# Tuning a minibinder against a Streptomyces STAS domain

The target is a STAS domain-containing protein from Streptomyces.

Target sequence: MTLHPADAGLRIGITWQAPHSVVLALAGDLDYDTCDDLRYRITATLADHAQVTDLHLDCEGLEAVDSMGLAALLLAHRATTAREVRLHLDRRSPRLERLLSLTGTLEHLTGVRAEGDDRAAHPVPEA

Starting minibinder: SGYILLHIIAAFDKEIAKEILKAFKEGDKDKIIELLEKWYEENGIKPKNYEKAIEEFLEEFVGSPEELIKFLEKILSQ

Here is the predicted structure of the unmutated complex.
């Protein structure tokens, strides 16, 4: 697989925040062509490191996420949940946030509560 | 956004996607809602998070039913 900008796949770096907390730094596109790369890397990382309790996907370098990419994130959440590993989607772009919100998956994947909009809609009495 | 949701559902659970296609062809909006709710709930997603997405999906289906049908047929044939 070449790393040319026009053929850019998904590049996945690994670092350790702590003995039980691993970070997969994602750069490039998470789409039909690359979603299996992420799934395989997560599976291998968790199999090779049974001590992991927290898996962080650092999304700062993600350029595009399409529907297959989102499906891969949902499957990652299922796989980590089955192993009692907490999944974290760190440094999400506004575009990724909108995709997750639009599809109703934001709170499920991130723990960020969707109810904030309802609370913010209540007027302040003093006004 | 209906295209996005259908693609995800088909990738994740082809049997529900096939049932949605049947409901699309029959124009059965209540069944479409039921199937989308089932998929969300099987994935642990709560009604407060999916109700708006389902409403917007149905508006898109009403506006372009043939386009969504053809799209879903295409992705299920792969």
């Amino acid at each position: 697989m070449t790393l040319h900008p026009a053929d850019a796949g998904l590049r996945i770096g690994i670092t350790w925040q702590a003995p039980h907390s691993v970070v997969l730094a994602l750069a490039g596109d998470l789409d039909y062509d690359t979603c299996d790369d992420l799934r395989y890397r997560i599976t291998a990382t968790l199999a090779d490191h049974a001590q992991v309790t927290d898996l962080h996907l650092d999304c700062e370098g993600l350029e595009a996420v399409d529907s297959m990419g989102l499906a891969a994130l949902l499957l990652a959440h299922r796989a980590t949940t089955a192993r009692e590993v907490r999944l974290h989607l760190d440094r999400r772009s506004p575009r990724l946030e909108r995709l997750l919100s639009l599809t109703g998956t934001l709170e499920h994947l991130t723990g960020v509560r969707a109810e904030g909009d309802d609370r913010a809609a209540h007027p302040v009495p003093e006004a | 956004s209906g295209y996005i949701l259908l693609h995800i559902i088909a990738a994740f659970d082809k049997e529900i996607a096939k049932e949605i296609l049947k409901a699309f062809k029959e124009g059965d909006k209540d069944k479409i809602i039921e199937l989308l709710e089932k998929w969300y709930e099987e994935n642990g997603i709560k009604p407060k998070n999916y109700e708006k997405a389902i409403e917007e999906f149905l508006e898109e289906f009403v506006g372009s039913p043939e386009e969504l049908i053809k799209f879903l047929e295409k992705i299920l044939s792969q």

All structures and binding effects here are model predictions, and experiments might show something different.

## Helix 1 and the flanking contacts

Is it true that I8R and E56Q would leave binding unaffected? No, predicted binding drops sharply, and the starting design stays. The binder's Ile8, on helix 1, rests against the target's Ser67, Leu70 and Ala71, while its Glu56, on helix 4, only grazes target Leu102. The mutant has no reliable bound arrangement. Burying a charged arginine in a largely nonpolar patch is a likely cause, though the two mutations are not tested apart.

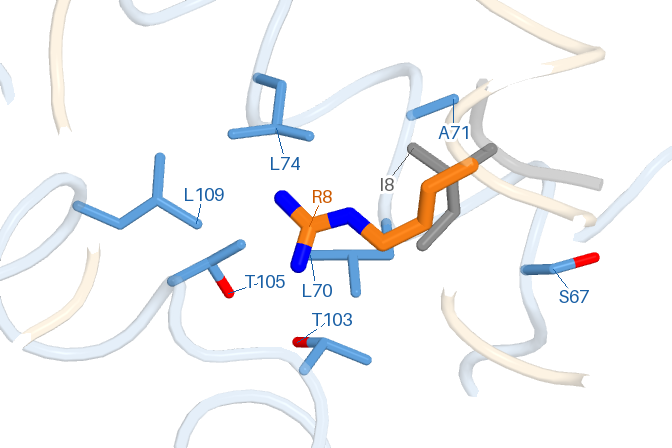
I8R overlaid on the earlier pose, with the old side chain gray, the new one orange, and target residues including Ser67, Leu70 and Ala71 blue. In every panel, a dashed line is a polar contact in that particular model; the text goes by what most predictions agree on, which may be fewer bonds.

Is the mutant with Y40R and E56R expected to bind more strongly or more weakly? Much more weakly, so it is set aside. The binder's Tyr40, on helix 3, hydrogen-bonds to the backbone of target Thr103. A flexible, charged arginine may be a poor substitute for a hydroxyl held on a rigid ring, but the mutant cannot be placed well enough to tell which mutation is responsible.

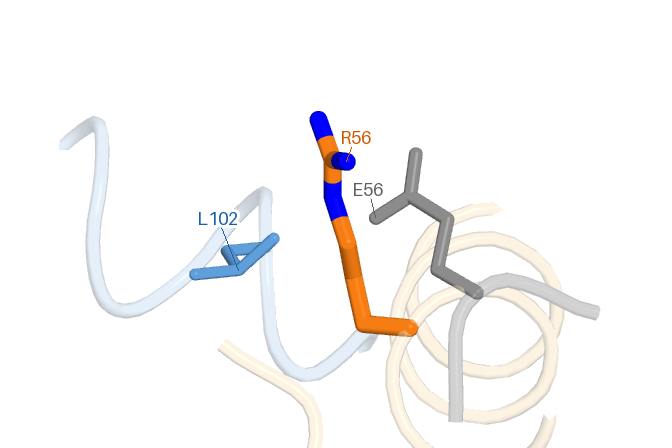
E56R overlaid on the earlier pose, beside target Leu102.

Say we engineer A11F and E56R into the binder: gain, loss or no real change? A large predicted gain, and both are carried forward. On helix 1, the binder's Ala11 reaches only target Met68, whereas Phe11 spreads across Met68, Ala71 and Leu75. Binder Arg56 also settles against target Leu102, which the glutamate hardly reached. Both plausibly help by covering more nonpolar surface, and Arg56 is evidently acceptable, which casts suspicion on Y40R in the previous mutant.

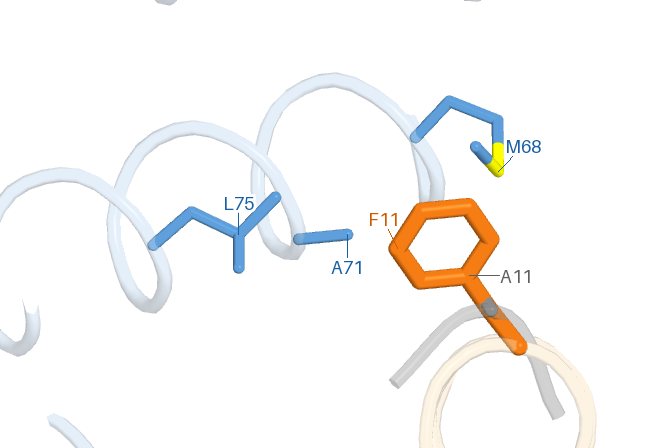
A11F with target Met68, Ala71 and Leu75.

Could you say whether L5S with K46F is a favorable change? No, it is predicted to be highly unfavorable, and neither is kept. The binder's Leu5, on helix 1, just brushes target Thr103, and its loop residue Lys46 has no lasting contact. Such thin contacts do not explain why the mutant lacks a convincing binding mode. Serine might destabilize the helix or its packing within the binder.

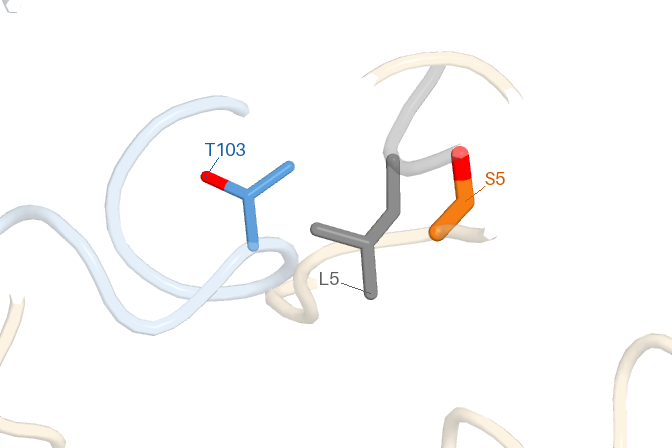
L5S overlaid on the earlier pose, beside target Thr103.

Do F12L and Y50W damage binding? They do: predicted binding suffers, and the pair is dropped. The binder's Phe12, on helix 1, lies across target Ala71, Leu74, Leu75 and Arg78. Leucine keeps the first three but misses Arg78, and neighboring binder Phe11 loses target Leu75, suggesting that the larger ring fills this site better. On binder helix 4, Trp50 also gives up the tyrosine's faint touch on target Gly104. A salt bridge gained between binder Lys48 and target Glu107 does not compensate.

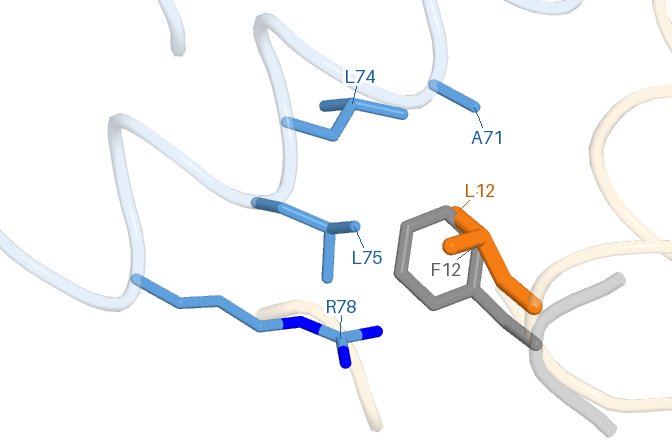
F12L with target Ala71, Leu74, Leu75 and Arg78.

## Helix 1 along the target's Ser67 to Arg78

If I introduce I4P and I8L, what happens to binding? It is predicted to increase, and both join the best design so far. The binder's Ile4 leans on target Ser67 and Leu99, which Pro4 only skims. Binder Leu8 keeps target Leu70 and Ala71 and trades Ser67 for Leu74, a better chemical match. Proline is often tolerated in a helix's first turn, and the pair may reseat the binder: its Leu5, Ile45 and Pro47 gain target Thr103, Thr105 and Gly104, respectively, while its Ser1, Asn49 and Ala53 lose contacts. Neither mutation can be credited alone.

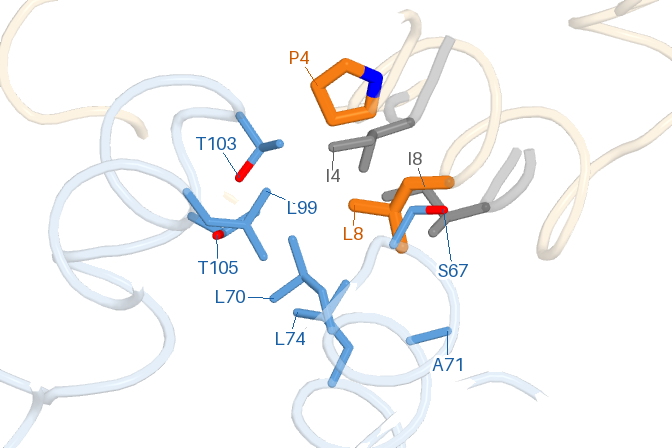
I8L and I4P with target residues including Ser67, Leu70, Ala71, Leu74 and Leu99.

Would H7S and N43Q leave binding unaffected? Yes, essentially so in the prediction, and the best design so far stands. The binder's His7 hydrogen-bonds to target Ser67 and lies against Ser67 and Met68, whereas the short Ser7 scarcely reaches Ser67. On binder helix 3, Gln43 preserves the hydrogen bond from Asn43 to target Arg78. The histidine's contacts appear dispensable, unless the glutamine offsets their loss.

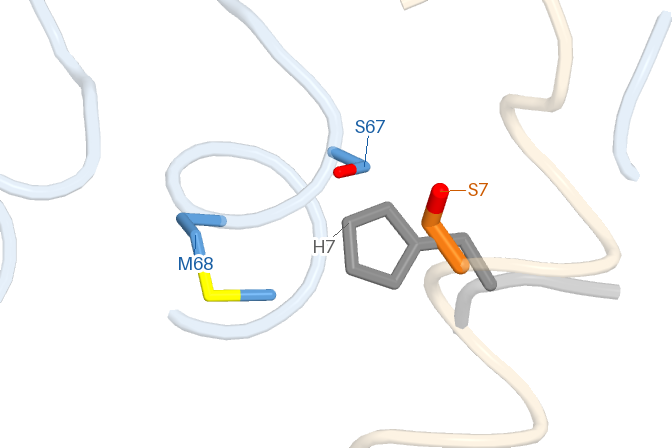
H7S with target Ser67 and Met68.

Which word fits binding with F11A and K29E, stronger or weaker? Weaker, by a wide predicted margin, so Phe11 and Lys29 stay. Binder Ala11 retains target Met68 but gives up Ala71 and Leu75, and binder His7 loses its hydrogen bond to target Ser67. Position 29, on binder helix 3, has no steady contact in either form, making the missing ring the likelier cause.

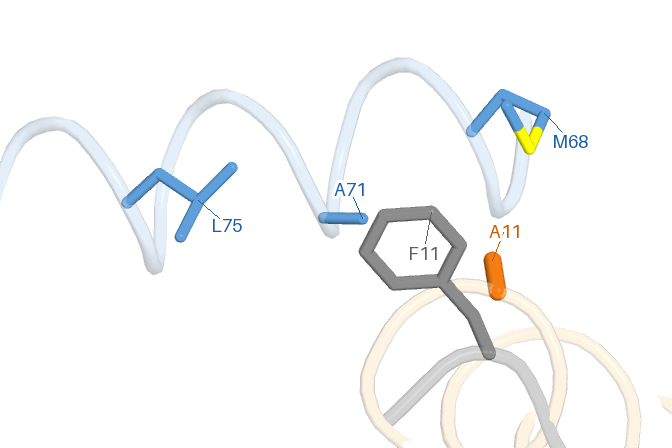
F11A with target Met68, Ala71 and Leu75.

Suppose we pair F11A with N49Y instead: gain, loss or no real change? A large predicted loss, and the mutant is discarded. In the binder's loop, Tyr49 reaches target Glu107, where Asn49 has no stable contact, but binder Ala11 again touches only target Met68. Two similar losses with different partners point to Phe11 as an important anchor.

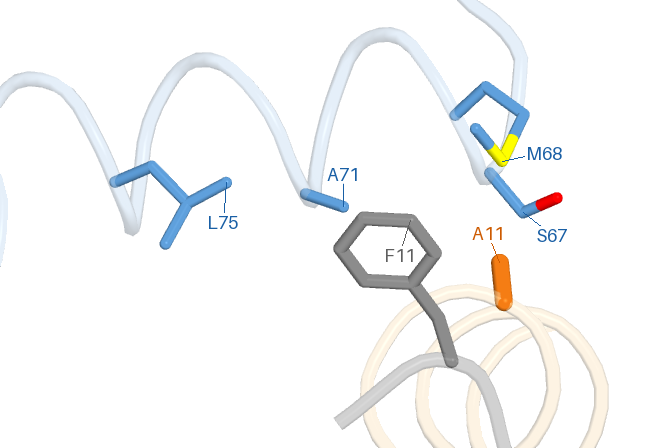
F11A with target Ser67, Met68, Ala71 and Leu75.

Is H7Q with L8Y favorable for binding? No, the prediction is strongly unfavorable, and neither is adopted. The binder's Leu8 nestles among target Leu70, Ala71 and Leu74, and the mutant finds no dependable position on the target. Tyrosine may be too bulky and polar for that space. Binder His7 has already been replaced without clear cost, although glutamine need not behave like serine.

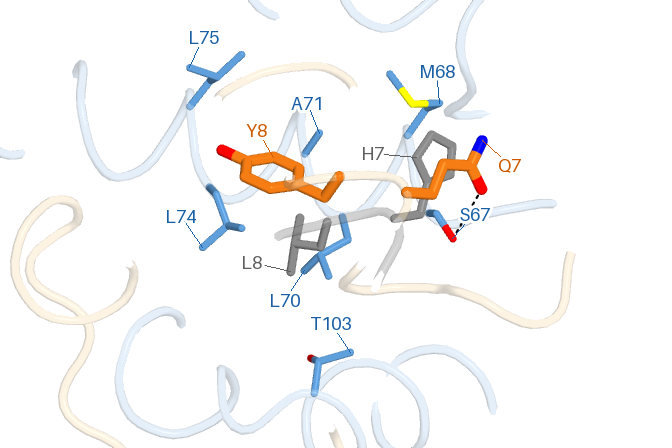
L8Y and H7Q with target residues including Ser67, Met68, Leu70, Ala71 and Leu74.

Does combining P4I with F12Y harm binding? It does, severely in the prediction, so the binder keeps Pro4 and Phe12. Its restored Ile4 rests on target Leu99, but its Tyr12 misses target Arg78 while keeping Ala71, Leu74 and Leu75. Binder Phe11 also loses target Leu75, just as with F12L. Since tyrosine is no smaller than phenylalanine, exact fit seems to matter beyond size, though removing the proline may contribute.

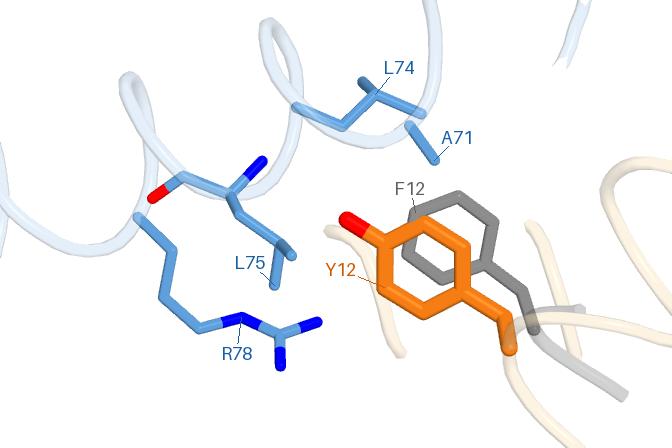
F12Y with target Ala71, Leu74, Leu75 and Arg78.

## Position 8, the loop and the target's Ser101 to His108

What happens to binding if I introduce L8K and R56K? It is predicted to fall steeply, and both are rejected. No trustworthy complex emerges. Lysine at binder position 8 would bring charge among target Leu70, Ala71 and Leu74, probably at a high cost in lost hydration. The binder's Arg56 hydrogen-bonds to the backbone of target Ser101 and lies along Ser101 and Leu102, an arrangement lysine may not reproduce.

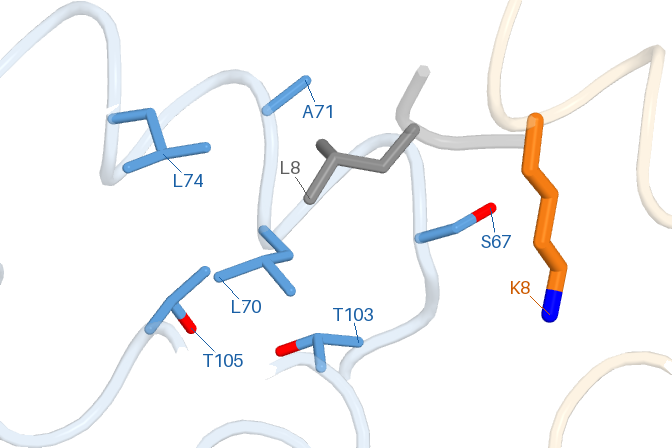
L8K overlaid on the earlier pose, with target residues including Leu70, Ala71 and Leu74.

Is it true that L8M and Y40W would make no difference? No, computed binding drops greatly, and the design stays as it is. Both swaps look conservative, yet the mutant's placement is uncertain. Methionine is more flexible than the binder's Leu8, and tryptophan lacks the hydroxyl of its Tyr40, which bonds to the backbone of target Thr103. Either could be responsible.

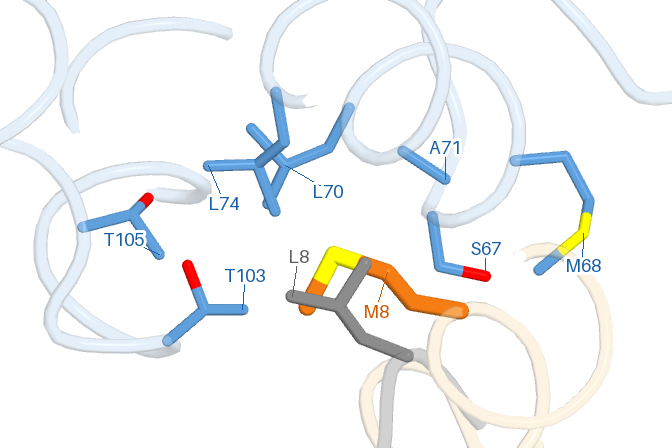
L8M with target residues including Met68, Leu70, Ala71 and Leu74.

With L8R and K48F, is binding stronger or weaker? Far weaker in the prediction, so neither goes forward. The mutant has no reliable docking arrangement, echoing the earlier charged residues at binder position 8. The binder's loop residue Lys48 lies against target Glu107 and bonds to it through the backbone. Phenylalanine could in principle keep that bond, so the arginine is the stronger suspect.

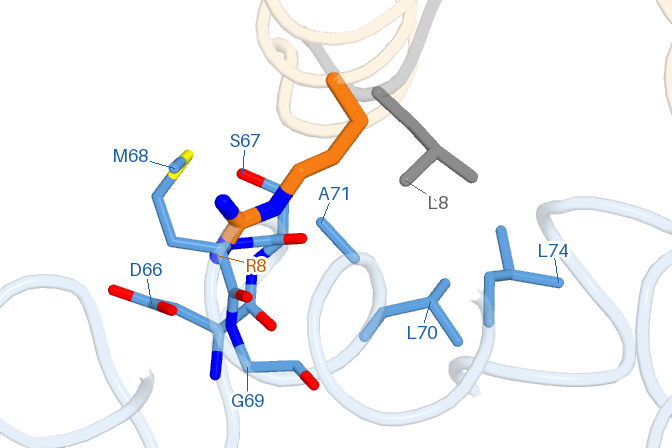
L8R overlaid on the earlier pose, with target residues including Ser67, Leu70, Ala71 and Leu74.

Say we build in N43Q and I45Q: gain, loss or little change? A predicted loss, and they are left out. The binder's loop residue Ile45 sits against target Thr105 and His108. Gln45 keeps His108 and bonds to the backbone of target Gly104, but loses Thr105. Binder Gln43 still bonds to target Arg78 and adds a backbone bond to His108, while the binder's Gly44 and Pro47 lose their contacts. N43Q appeared in a neutral mutant, so the new polar bonds probably fail to repay the isoleucine's lost packing.

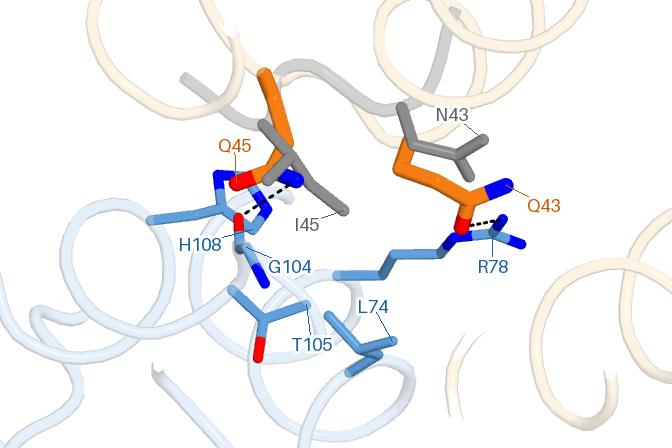
I45Q and N43Q with target residues including Arg78, Gly104, Thr105 and His108.

Would you call A53R with R56T favorable? No, it is predicted to be unfavorable and is not kept. On binder helix 4, Ala53 has no regular target contact. Arg53 takes over the bond to the backbone of target Ser101 and touches Gly104, while binder Thr56 loses hold of the target. Moving the arginine thus preserves a hydrogen bond but sacrifices packing on target Ser101 and Leu102, which may explain the decline.

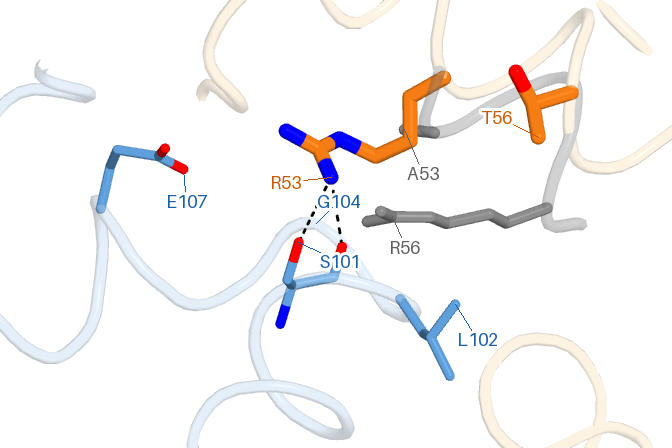
A53R and R56T with target Ser101, Leu102, Gly104 and Glu107.

Do I45L and K46W hurt binding? They do: modelled binding suffers badly, and the loop stays unchanged. Binder Leu45 still meets target Thr105 and His108, and binder Trp46 loses only the lysine's glancing contact with target Glu107. That hardly explains so large a drop. The binder's His7, Phe11 and Pro47 lose target Met68, Leu75 and Gly104, respectively, so an altered loop may shift the wider interface.

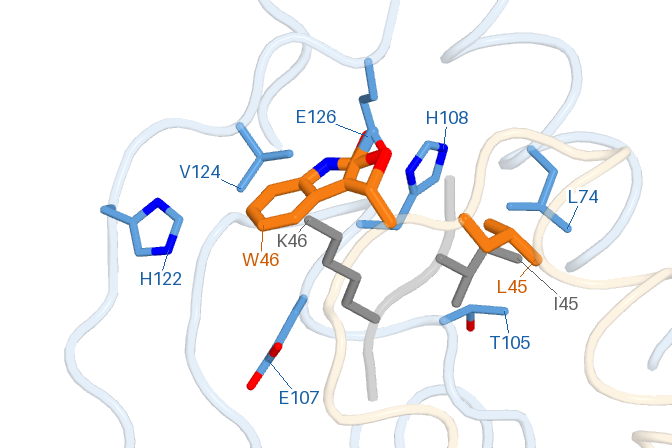
I45L and K46W with target residues including Thr105, Glu107 and His108.

If I make L8Y and K46A, what happens to binding? It is expected to decrease sharply, and neither is retained. The mutant cannot be placed with confidence. The binder's Lys46 barely reaches target Glu107, so tyrosine crowding target Leu70, Ala71 and Leu74 is the simpler explanation. Still, every mutant replacing Lys46 fares much worse, so a role in shaping the loop remains possible.

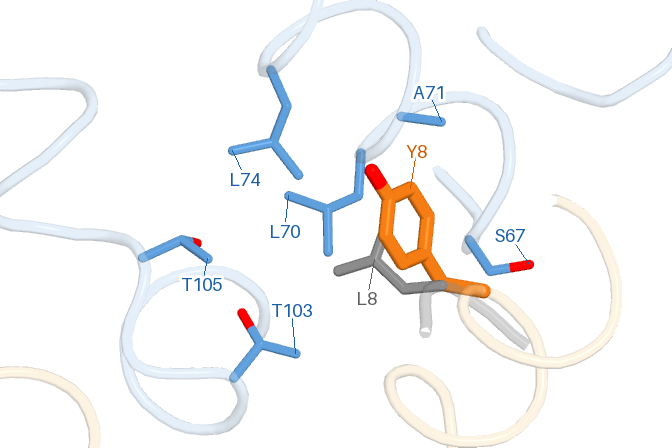
L8Y with target residues including Leu70, Ala71 and Leu74.

## The whole interface

The best design overall carries I4P, I8L, A11F and E56R. It is predicted to bind far better than the start, with a confidently modelled interface.

Final sequence: SGYPLLHLIAFFDKEIAKEILKAFKEGDKDKIIELLEKWYEENGIKPKNYEKAIERFLEEFVGSPEELIKFLEKILSQ

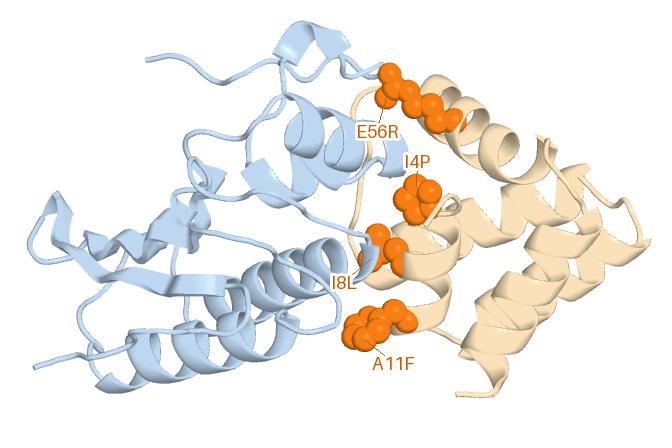
The final complex, with the target pale blue, the binder pale orange, and side chains that differ from the start as orange spheres.

The predictions favor a closely fitted nonpolar face on binder helix 1. Leu8 sits among target Leu70, Ala71 and Leu74, Phe11 covers target Met68, Ala71 and Leu75, and Phe12 extends the patch to target Arg78. Binder Pro4 works alongside Leu8, while position 7 seems less demanding.

Around that face, they favor hydrogen bonds supported by packing. The binder's Tyr40 and Arg56 bond to the backbone of target Thr103 and Ser101, respectively, with the arginine also covering Leu102. Binder position 43 reaches target Arg78 with either asparagine or glutamine, and the binder's Ile45 rests on target Thr105 and His108.

Because mutations come in pairs, the cautions are inferences. The predictions argue against charge or a bulky ring at binder position 8, alanine at 11, leucine or tyrosine at 12, and moving the arginine from 56 to 53. They also favor leaving the binder's Leu5, Tyr40, Ile45 and Lys46 in place, even when a replacement looks conservative or offers a new hydrogen bond.